# Changing a minibinder against tetratricopeptide repeat protein 32-like

The target is tetratricopeptide repeat protein 32-like, from Deuterostomia.

Target sequence: MDLKDLFRQAEQEFASQNFETAEKLYTEFIGGCGRPKGEGGEVKDIDPERTSDLVTAYNNRGQIKYLRVDFDEAVEDYTTAIGVAPDVAVPYYNRGQIHYRLGRFDAAIADFTKALELQPDFPDAHINREQTLSDKQKRDQGFNTSDWKSEGS

Starting binder sequence: MLENLFNAAPSTLEELMEIAIESGEEEIIEELKGMTEEEISIFLRKYFFRKALEEGKIKNKFIPQ

Computed backbone of the complex, before any changes:
């Protein structure tokens, strides 16, 4: 099965929520492409279609890992997608979600902000950034207000 | 506070530990032995997020490329 067929099949399995199969096919596709991060060189000569497919493969494999709560591995995939195409908004948004779940509010805000800079019409990024700002403010204020913990002894 | 168990990230390690103790999960408390505070925070946030997903209390959204 050539690389294009691997990628198309991975997309079909992902859309069908066959995540174990999709992850295996994306991994095989990525391995077949070789050195996506440029081992000391630019990747400007790479077919633009393959660059787009690589970003999609890393991003979607990251989402599968996110569903398994494999957060470190998902961050690696999203970060690699960013390295392949730093002007694509979605991997920043997805990485920001993990930072938010881990209580890393400043890191999450930075990623959501970058996603909005790249794609200003991104409602989910705007919503999640506003939620993170609100939760950060609550956490910062909680150190100076009444006991959050139950007073029940 | 109980409303925040599965829908928002708890703010502090103390809140995470309180939730873990109140849940009565002796197995996870044993796994915390030997961990640093940062490791415990990450473990508990991941544990409770997974439980919320399994119980359908958090809806997972895909953002396709």
């Amino acid at each position: 099965m050539d690389l294009k067929d691997l990628f198309r099949q991975a997309e079909q399995e992902f859309a069908s929520q066959n995540f174990e199969t999709a992850e295996k096919l994306y991994t095989e596709f990525i391995g077949g492409c070789g050195r996506p991060k440029g081992e000391g060189g630019e990747v400007k000569d790479i077919d633009p279609e393959r660059t787009s497919d690589l970003v999609t493969a890393y991003n979607n494999r990251g989402q599968i890992k996110y569903l398994r709560v494999d957060f470190d591995e998902a961050v690696e995939d999203y970060t690699t997608a960013i390295g392949v195409a730093p002007d694509v908004a979605v991997p920043y948004y997805n990485r920001g979600q993990i930072h938010y779940r881990l209580g890393r509010f400043d890191a999450a805000i930075a990623d959501f902000t970058k996603a909005l800079e790249l794609q200003p019409d991104f409602p989910d990024a705007h919503i999640n950034r506003e939620q993170t700002l609100s939760d950060k403010q609550k956490r910062d204020q909680g150190f100076n207000t009444s006991d959050w913990k139950s007073e029940g002894s | 506070m109980l409303e925040n168990l599965f829908n928002a990230a708890p703010s502090t390690l103390e809140e995470l530990m309180e939730i873990a103790i109140e849940s009565g999960e002796e197995e996870i408390i044993e796994e915390l032995k030997g961990m640093t505070e940062e490791e415990i925070s990450i473990f508990l946030r991941k544990y409770f997020f997974r439980k919320a997903l399994e119980e359908g209390k958090i809806k997972n959204k895909f953002i396709p490329q």

All structures and outcomes here come from computation, and none has been measured in an experiment.

## The binder's N-terminal loop and C-terminal tail

The first variant puts alanine in place of Pro10, a binder loop residue with no steady target contact. The modelled interface is plausibly more stable, and this variant becomes the incumbent, the design on which further changes are made. Ala10 rests against target Asp135, and binder Asn7 gains a hydrogen bond to target Tyr100, while binder Ser11 leaves target Arg139. Removing proline's ring may let the loop settle more comfortably.

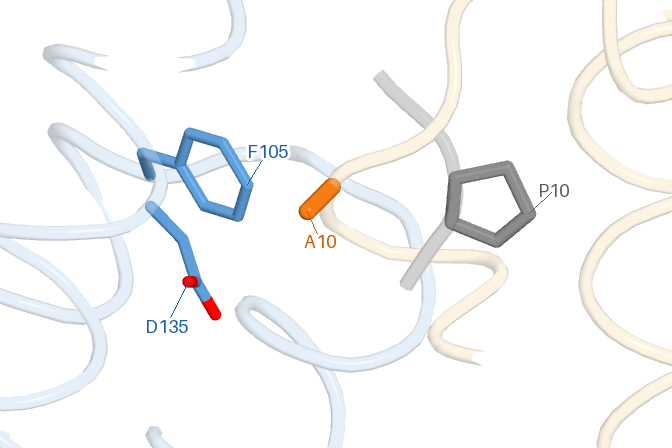
Alanine (orange) in place of Pro10 (gray, with the old binder laid onto the new pose), beside target Phe105 and Asp135 (blue). Here and below, any dashes link polar atoms that lie close in one sampled model; some don't hold up in repeat predictions, and the text doesn't count them.

Next come leucine in place of Arg50, which touches target Val69 from helix 3, and leucine in place of Gln65, which meets target Val55 and Thr56 from the tail. The prediction marks this variant as affinity-lowering, so it is dropped. Leu50 keeps Val69, while Leu65 adds target Asn59, Val88 and Val90 and a backbone hydrogen bond to target Asn60. However, binder Phe62 loses target Phe19, and binder Ile63 trades its backbone bond with target Gln63 for bonds with Asn59 and Asn94. Either the rearranged tail or the missing arginine could be responsible.

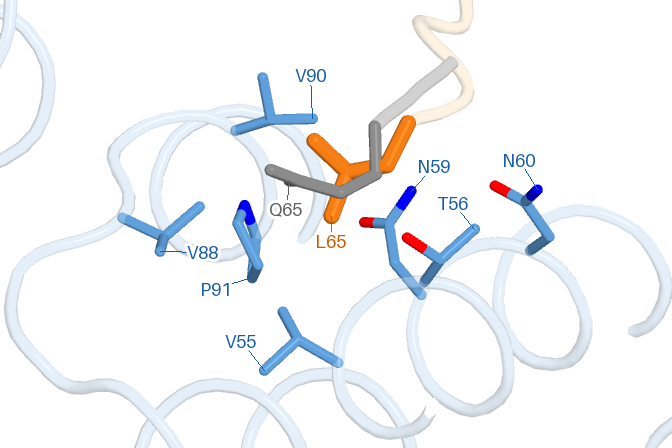
Leucine in place of Gln65, with target Val55, Thr56, Val88 and Val90.

Histidine in place of Asn7 is paired with leucine in place of Ile63. Asn7 bonds to target Tyr100; Ile63 lies against target Val90, Tyr93 and Phe122, its backbone bonded to Gln63. Predicted affinity moves downward, and the incumbent stays. His7 has no steady partner, Leu63 retains only Phe122, and binder Lys61 loses its salt bridge to target Asp124. Leucine's different branching may fit this hydrophobic patch poorly, though neither change is isolated.

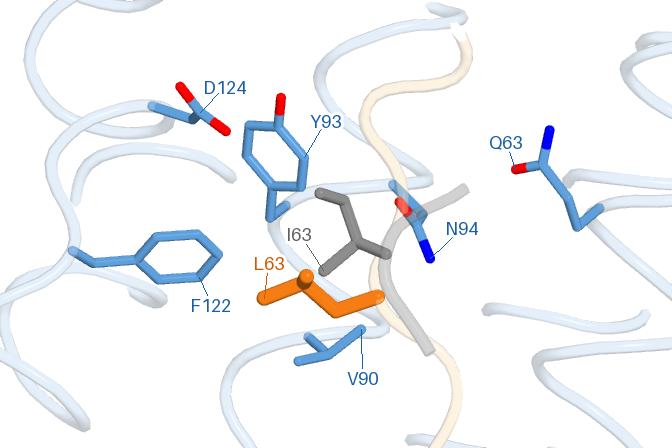
Leucine in place of Ile63, with target Gln63, Val90, Tyr93 and Phe122.

## The binder's helices

Lysine goes in place of Arg45, a helix 3 residue that touches target Leu102 and lies near the like charge of target Arg139. The computed interface is plausibly more stable, and the change is kept. Lys45 preserves the packing and adds a hydrogen bond to the Leu102 backbone. Arg139 is still close, so the new bond is a likelier explanation than relief of repulsion.

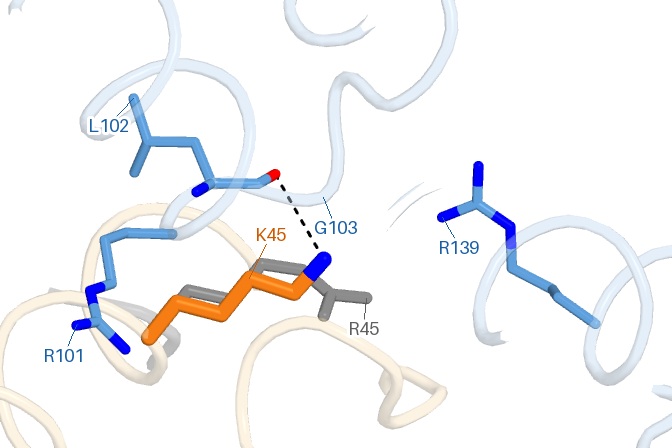
Lysine in place of Arg45, with target Leu102 and Arg139.

Valine in place of Leu13 alters a helix 1 position without a steady target partner. The variant is annotated as affinity-enhancing in the prediction and becomes the incumbent. Val13 makes no lasting contact either, so the contacts do not explain the gain.

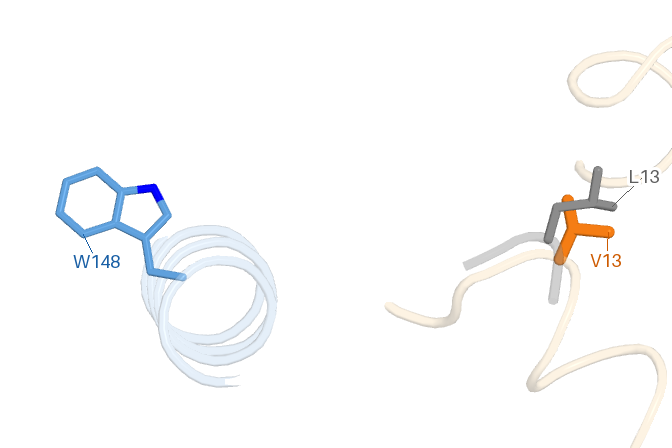
Valine in place of Leu13, with target Trp148.

Isoleucine in place of Phe49 removes a helix 3 ring that sits among target Tyr66, Val69, Phe71 and Arg101. Expected affinity falls, and Phe49 stays. Ile49 reaches only Phe71 and Arg101, and a backbone bond from binder Ile63 to target Asn59 is lost. The smaller, branched side chain probably cannot span this partly aromatic surface as a flat ring does.

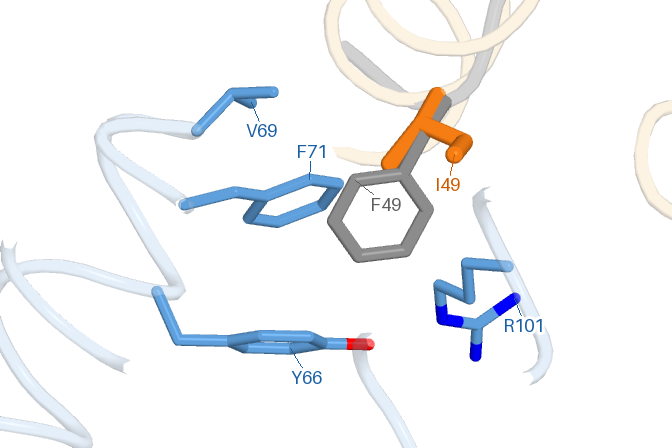
Isoleucine in place of Phe49, with target Tyr66, Val69, Phe71 and Arg101.

The next variant has arginine in place of Lys46, which leans on target Val69 and Phe71. The interface is predicted to be far less stable, and the incumbent stands. Arg46 touches the same residues and carries the same charge, leaving the large loss unexplained. Its broad guanidinium group may be harder to accommodate than lysine's slender tip.

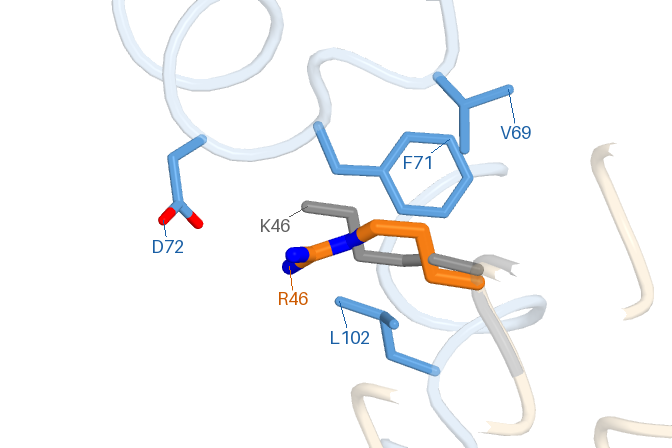
Arginine in place of Lys46, with target Val69, Phe71 and Asp72.

## The tail and the adjoining helix 3

Aspartate in place of Asn7 comes with isoleucine in place of Phe62. Asn7 now bonds to target Tyr100 and Asp135, and Phe62 nestles among target Phe14, Phe19, Gln63 and Leu67. The pair is computed to be affinity-lowering and is set aside. Asp7 loses both bonds, Ile62 misses Phe19, and binder Ile63 loses its bond to target Asn59, although binder Ala9 gains target Phe105. Repulsion between Asp7 and Asp135 and poorer filling around position 62 are both plausible causes.

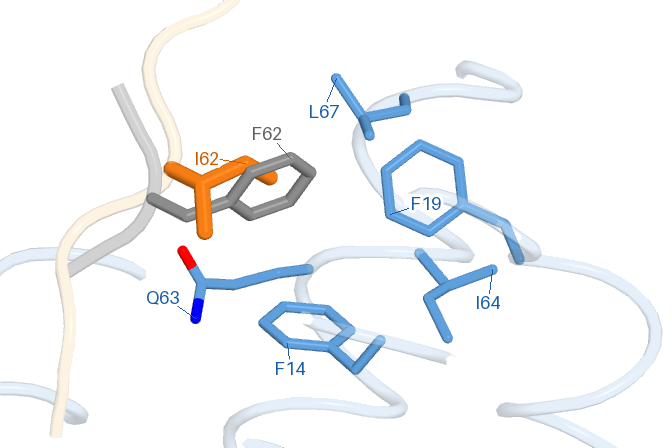
Isoleucine in place of Phe62, with target Phe14, Phe19, Gln63 and Leu67.

Aspartate in place of Arg50 reverses the charge of a binder residue resting on target Val69. Modelled affinity moves sharply downward, so arginine remains. Asp50 still touches Val69, while binder Ile63 loses its bond to target Asn59. These contacts hardly account for so large a fall. Aspartate may weaken the helix or hold its charge too near the nonpolar valine.

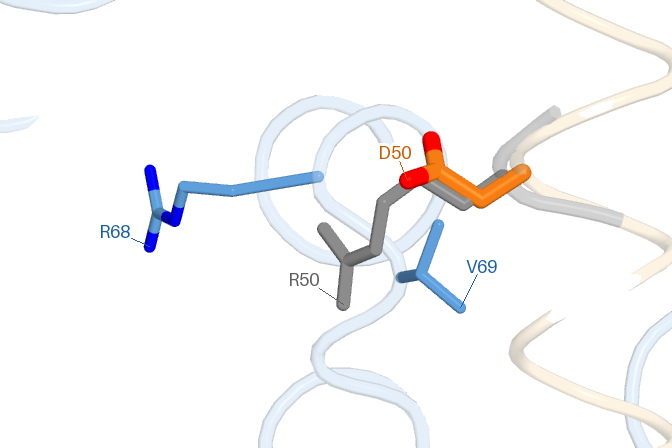
Aspartate in place of Arg50, with target Arg68 and Val69.

Aspartate in place of Glu37 is combined with lysine in place of Pro64. Glu37, in helix 3, has no steady target contact, and Pro64 only grazes target Asn59, Asn60 and Val90. The predicted interface is plausibly more stable, and both changes enter the incumbent. Asp37 also lacks a partner, whereas Lys64 lies against target Phe14. Lysine's long chain suits an aromatic face and may supply the gain, but the two changes are not tested separately.

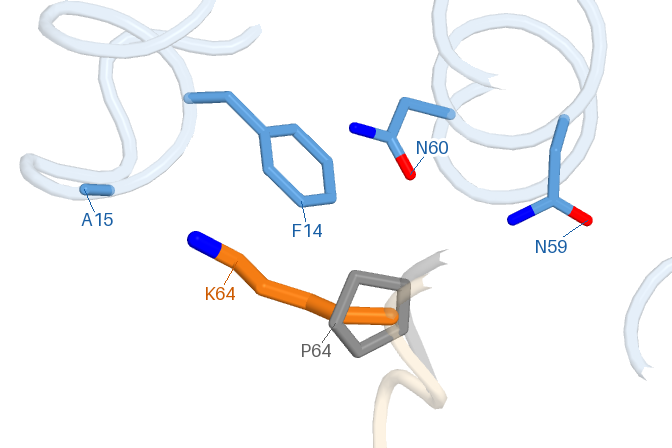
Lysine in place of Pro64, with target Phe14, Ala15, Asn59 and Asn60.

## The loops and helix 1

Proline in place of Ala9, which touches target Tyr100 and Arg101, accompanies leucine in place of Val13, which has no steady partner. The variant is predicted to be affinity-preserving and is not adopted. Pro9 adds target Phe105, Leu13 adds no contact, and binder Asn7 loses its bond to Tyr100. Since valine was favored at position 13 earlier, opposing effects may be cancelling.

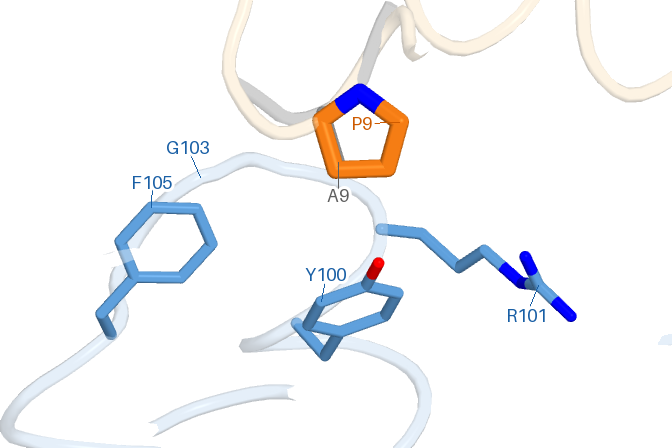
Proline in place of Ala9, with target Tyr100, Arg101 and Phe105.

Leucine in place of Ala20, a helix 1 residue without steady target contact, joins proline in place of Phe62, whose ring meets target Phe14, Phe19, Gln63 and Leu67. Computed affinity declines, and neither change is kept. Pro62 touches target Gln63 and Tyr66, bonding to Gln63 through its backbone as binder Ile63 ceases to. Binder Lys45 loses its hydrogen bond and Lys61 its packing on target Asp124. New contacts from binder Met17 and Ile40 to target Trp148, and from binder Met35 to target Lys149, apparently do not compensate.

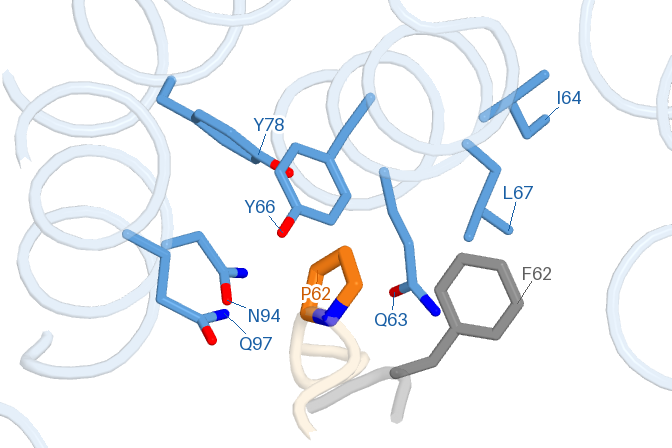
Proline in place of Phe62, with target Gln63, Tyr66 and Leu67.

Aspartate in place of Lys61 changes a tail residue that lies against target Asp124 and forms a salt bridge with it. The modelled interface is plausibly less stable, and the incumbent holds. Asp61 merely brushes target Tyr93 and Gln97, the pose shifts, and binder Phe62 loses target Phe14, Phe19 and Leu67. Turning attraction into repulsion probably dislodges the neighboring ring too.

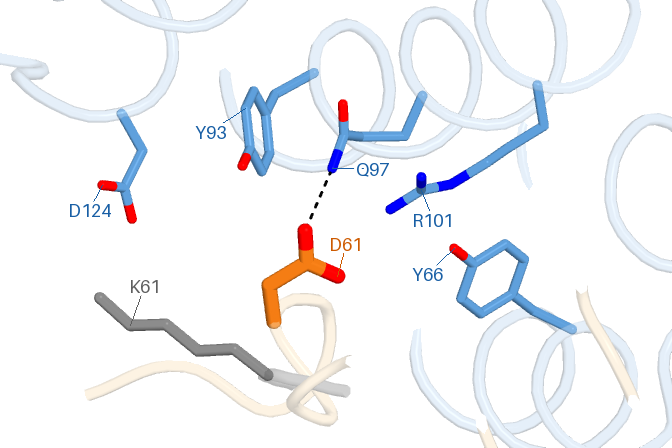
Aspartate in place of Lys61, with target Tyr93, Gln97 and Asp124.

Proline in place of Phe62 now appears alone, again replacing the ring among target Phe14, Phe19, Gln63 and Leu67. Its computed annotation is affinity-lowering, and phenylalanine stays. Pro62 only skims Phe14 and Gln63, and binder Lys61 loses both its packing and its salt bridge with target Asp124, though binder Ile63 gains a backbone bond to target Asn94. Lys61 and Phe62 seem to position each other, since changing either disturbs both.

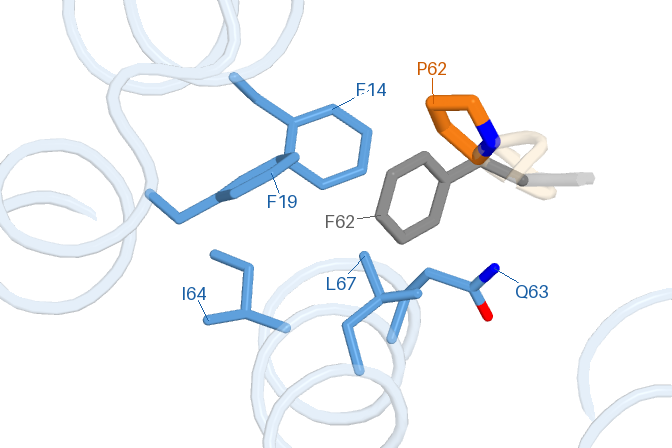
Proline in place of Phe62, with target Phe14, Phe19, Gln63 and Leu67.

Serine in place of Thr12 trims a methyl group from a binder loop residue with no lasting target contact. Predicted affinity hardly moves, and the incumbent is retained. Ser12 is equally unengaged, suggesting that the methyl matters little.

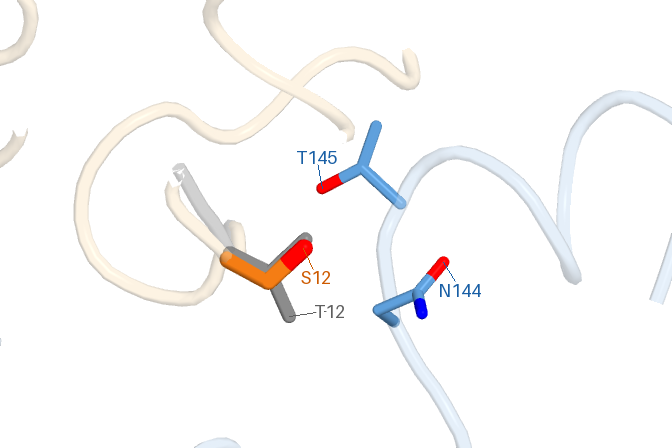
Serine in place of Thr12, with target Asn144 and Thr145.

Tryptophan goes in place of Gln65, which in this incumbent touches only target Val88. The modelled interface is plausibly as stable as before, so glutamine stays. Trp65 spreads over target Val55, Thr56, Asn59, Val88, Val90 and Pro91 and hydrogen-bonds to Thr56. The cost of immobilizing a chain end may offset this wider coverage.

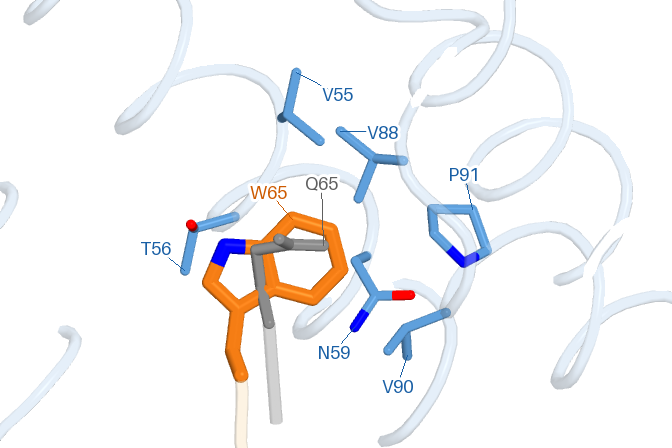
Tryptophan in place of Gln65, with target Thr56, Val88, Val90 and Pro91.

Valine in place of Glu18 removes a charge from helix 1, at a position with no steady target partner. The prediction classes it as affinity-preserving, and it is not carried forward. Val18 finds no partner either. Binder Asn7 loses its bond to target Tyr100, which suggests that this bond is dispensable.

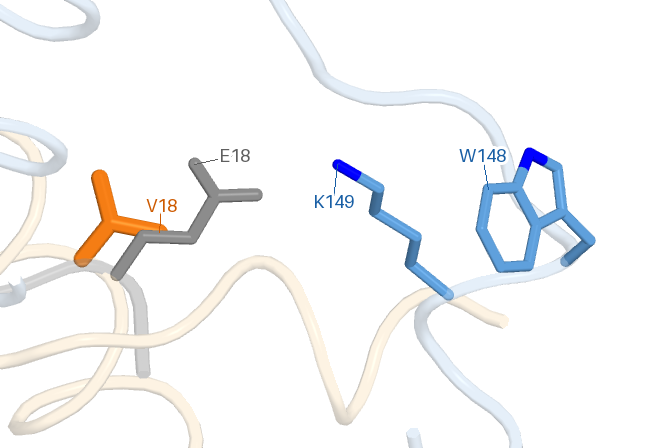
Valine in place of Glu18, with target Trp148 and Lys149.

## The target surface from Tyr100 to Phe105

Threonine in place of Lys45 shortens the binder side chain that touches target Leu102 and bonds to its backbone. Expected affinity drops steeply, and lysine stays. The variant has no reliably predicted pose, so its contacts cannot be described. Threonine probably lacks the reach of lysine or arginine, and its branching is less suited to a helix.

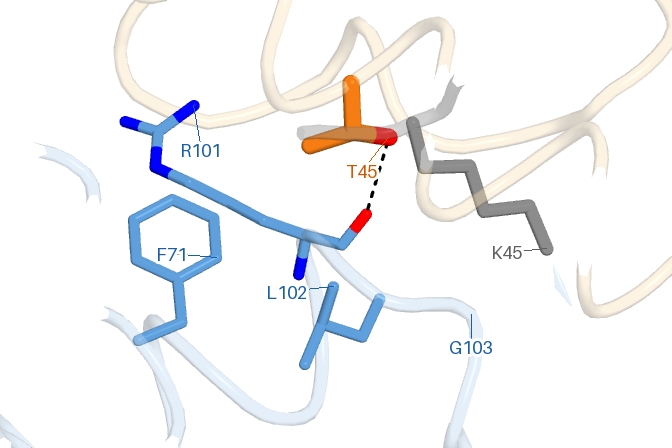
Threonine in place of Lys45, with target Phe71, Arg101 and Leu102.

Proline in place of Ala9 is paired with proline in place of Phe62. Ala9 meets target Tyr100 and Arg101, and Phe62 meets target Phe14, Phe19, Gln63 and Leu67. The computed interface is plausibly less stable, leaving the incumbent unchanged. Pro9 adds target Phe105, but Pro62 keeps only Phe14 and Gln63, while binder Leu53 picks up Leu67. Binder Asn7 and Lys45 lose their bonds to target Tyr100 and Leu102, and binder Lys61 no longer rests on target Asp124. Pro62 is the likely cause, as it is also unfavorable alone.

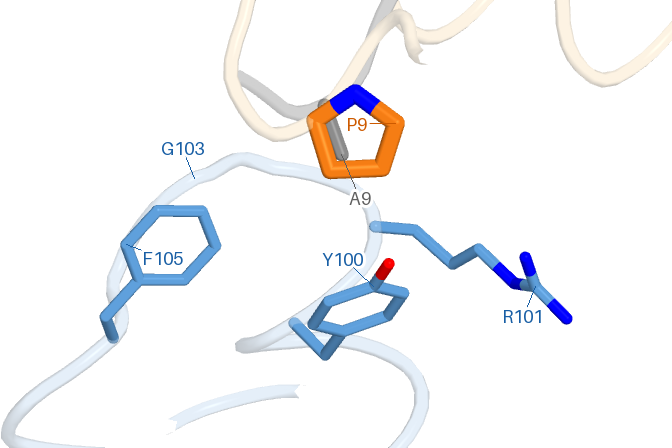
Proline in place of Ala9, with target Tyr100, Arg101, Gly103 and Phe105.

## The whole interface

The best design overall carries alanine in place of Pro10, valine in place of Leu13, aspartate in place of Glu37, lysine in place of Arg45 and lysine in place of Pro64. It is predicted to bind far better than the starting binder, and its interface is modelled with confidence.

Final binder sequence: MLENLFNAAASTVEELMEIAIESGEEEIIEELKGMTDEEISIFLKKYFFRKALEEGKIKNKFIKQ

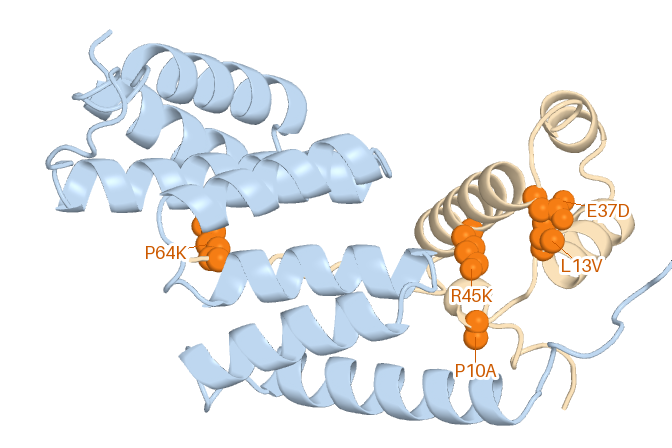
The final complex, with the target pale blue, the binder pale orange and the side chains that differ from the start as orange spheres.

The predictions favor a binder that holds this target with helix 3 and the tail. On the helix, they prefer an aromatic ring at position 49, lysine at 45 to reach the backbone of target Leu102, lysine at 46 against target Val69 and Phe71, and arginine at 50. In the tail, they favor a positive charge at 61 facing target Asp124, phenylalanine at 62 beside target Phe14 and Phe19, and, on evidence from paired changes only, isoleucine at 63 and lysine at 64. Binder Ala10 and Val13 also help, the latter without steady target contact.

The largest predicted penalties come from threonine at binder position 45, arginine at 46 and aspartate at 50. Aspartate at 61 and loss of the ring at 49 or 62 are also disfavored, while a bulkier side chain at 65 covers more of the target without improving predicted affinity.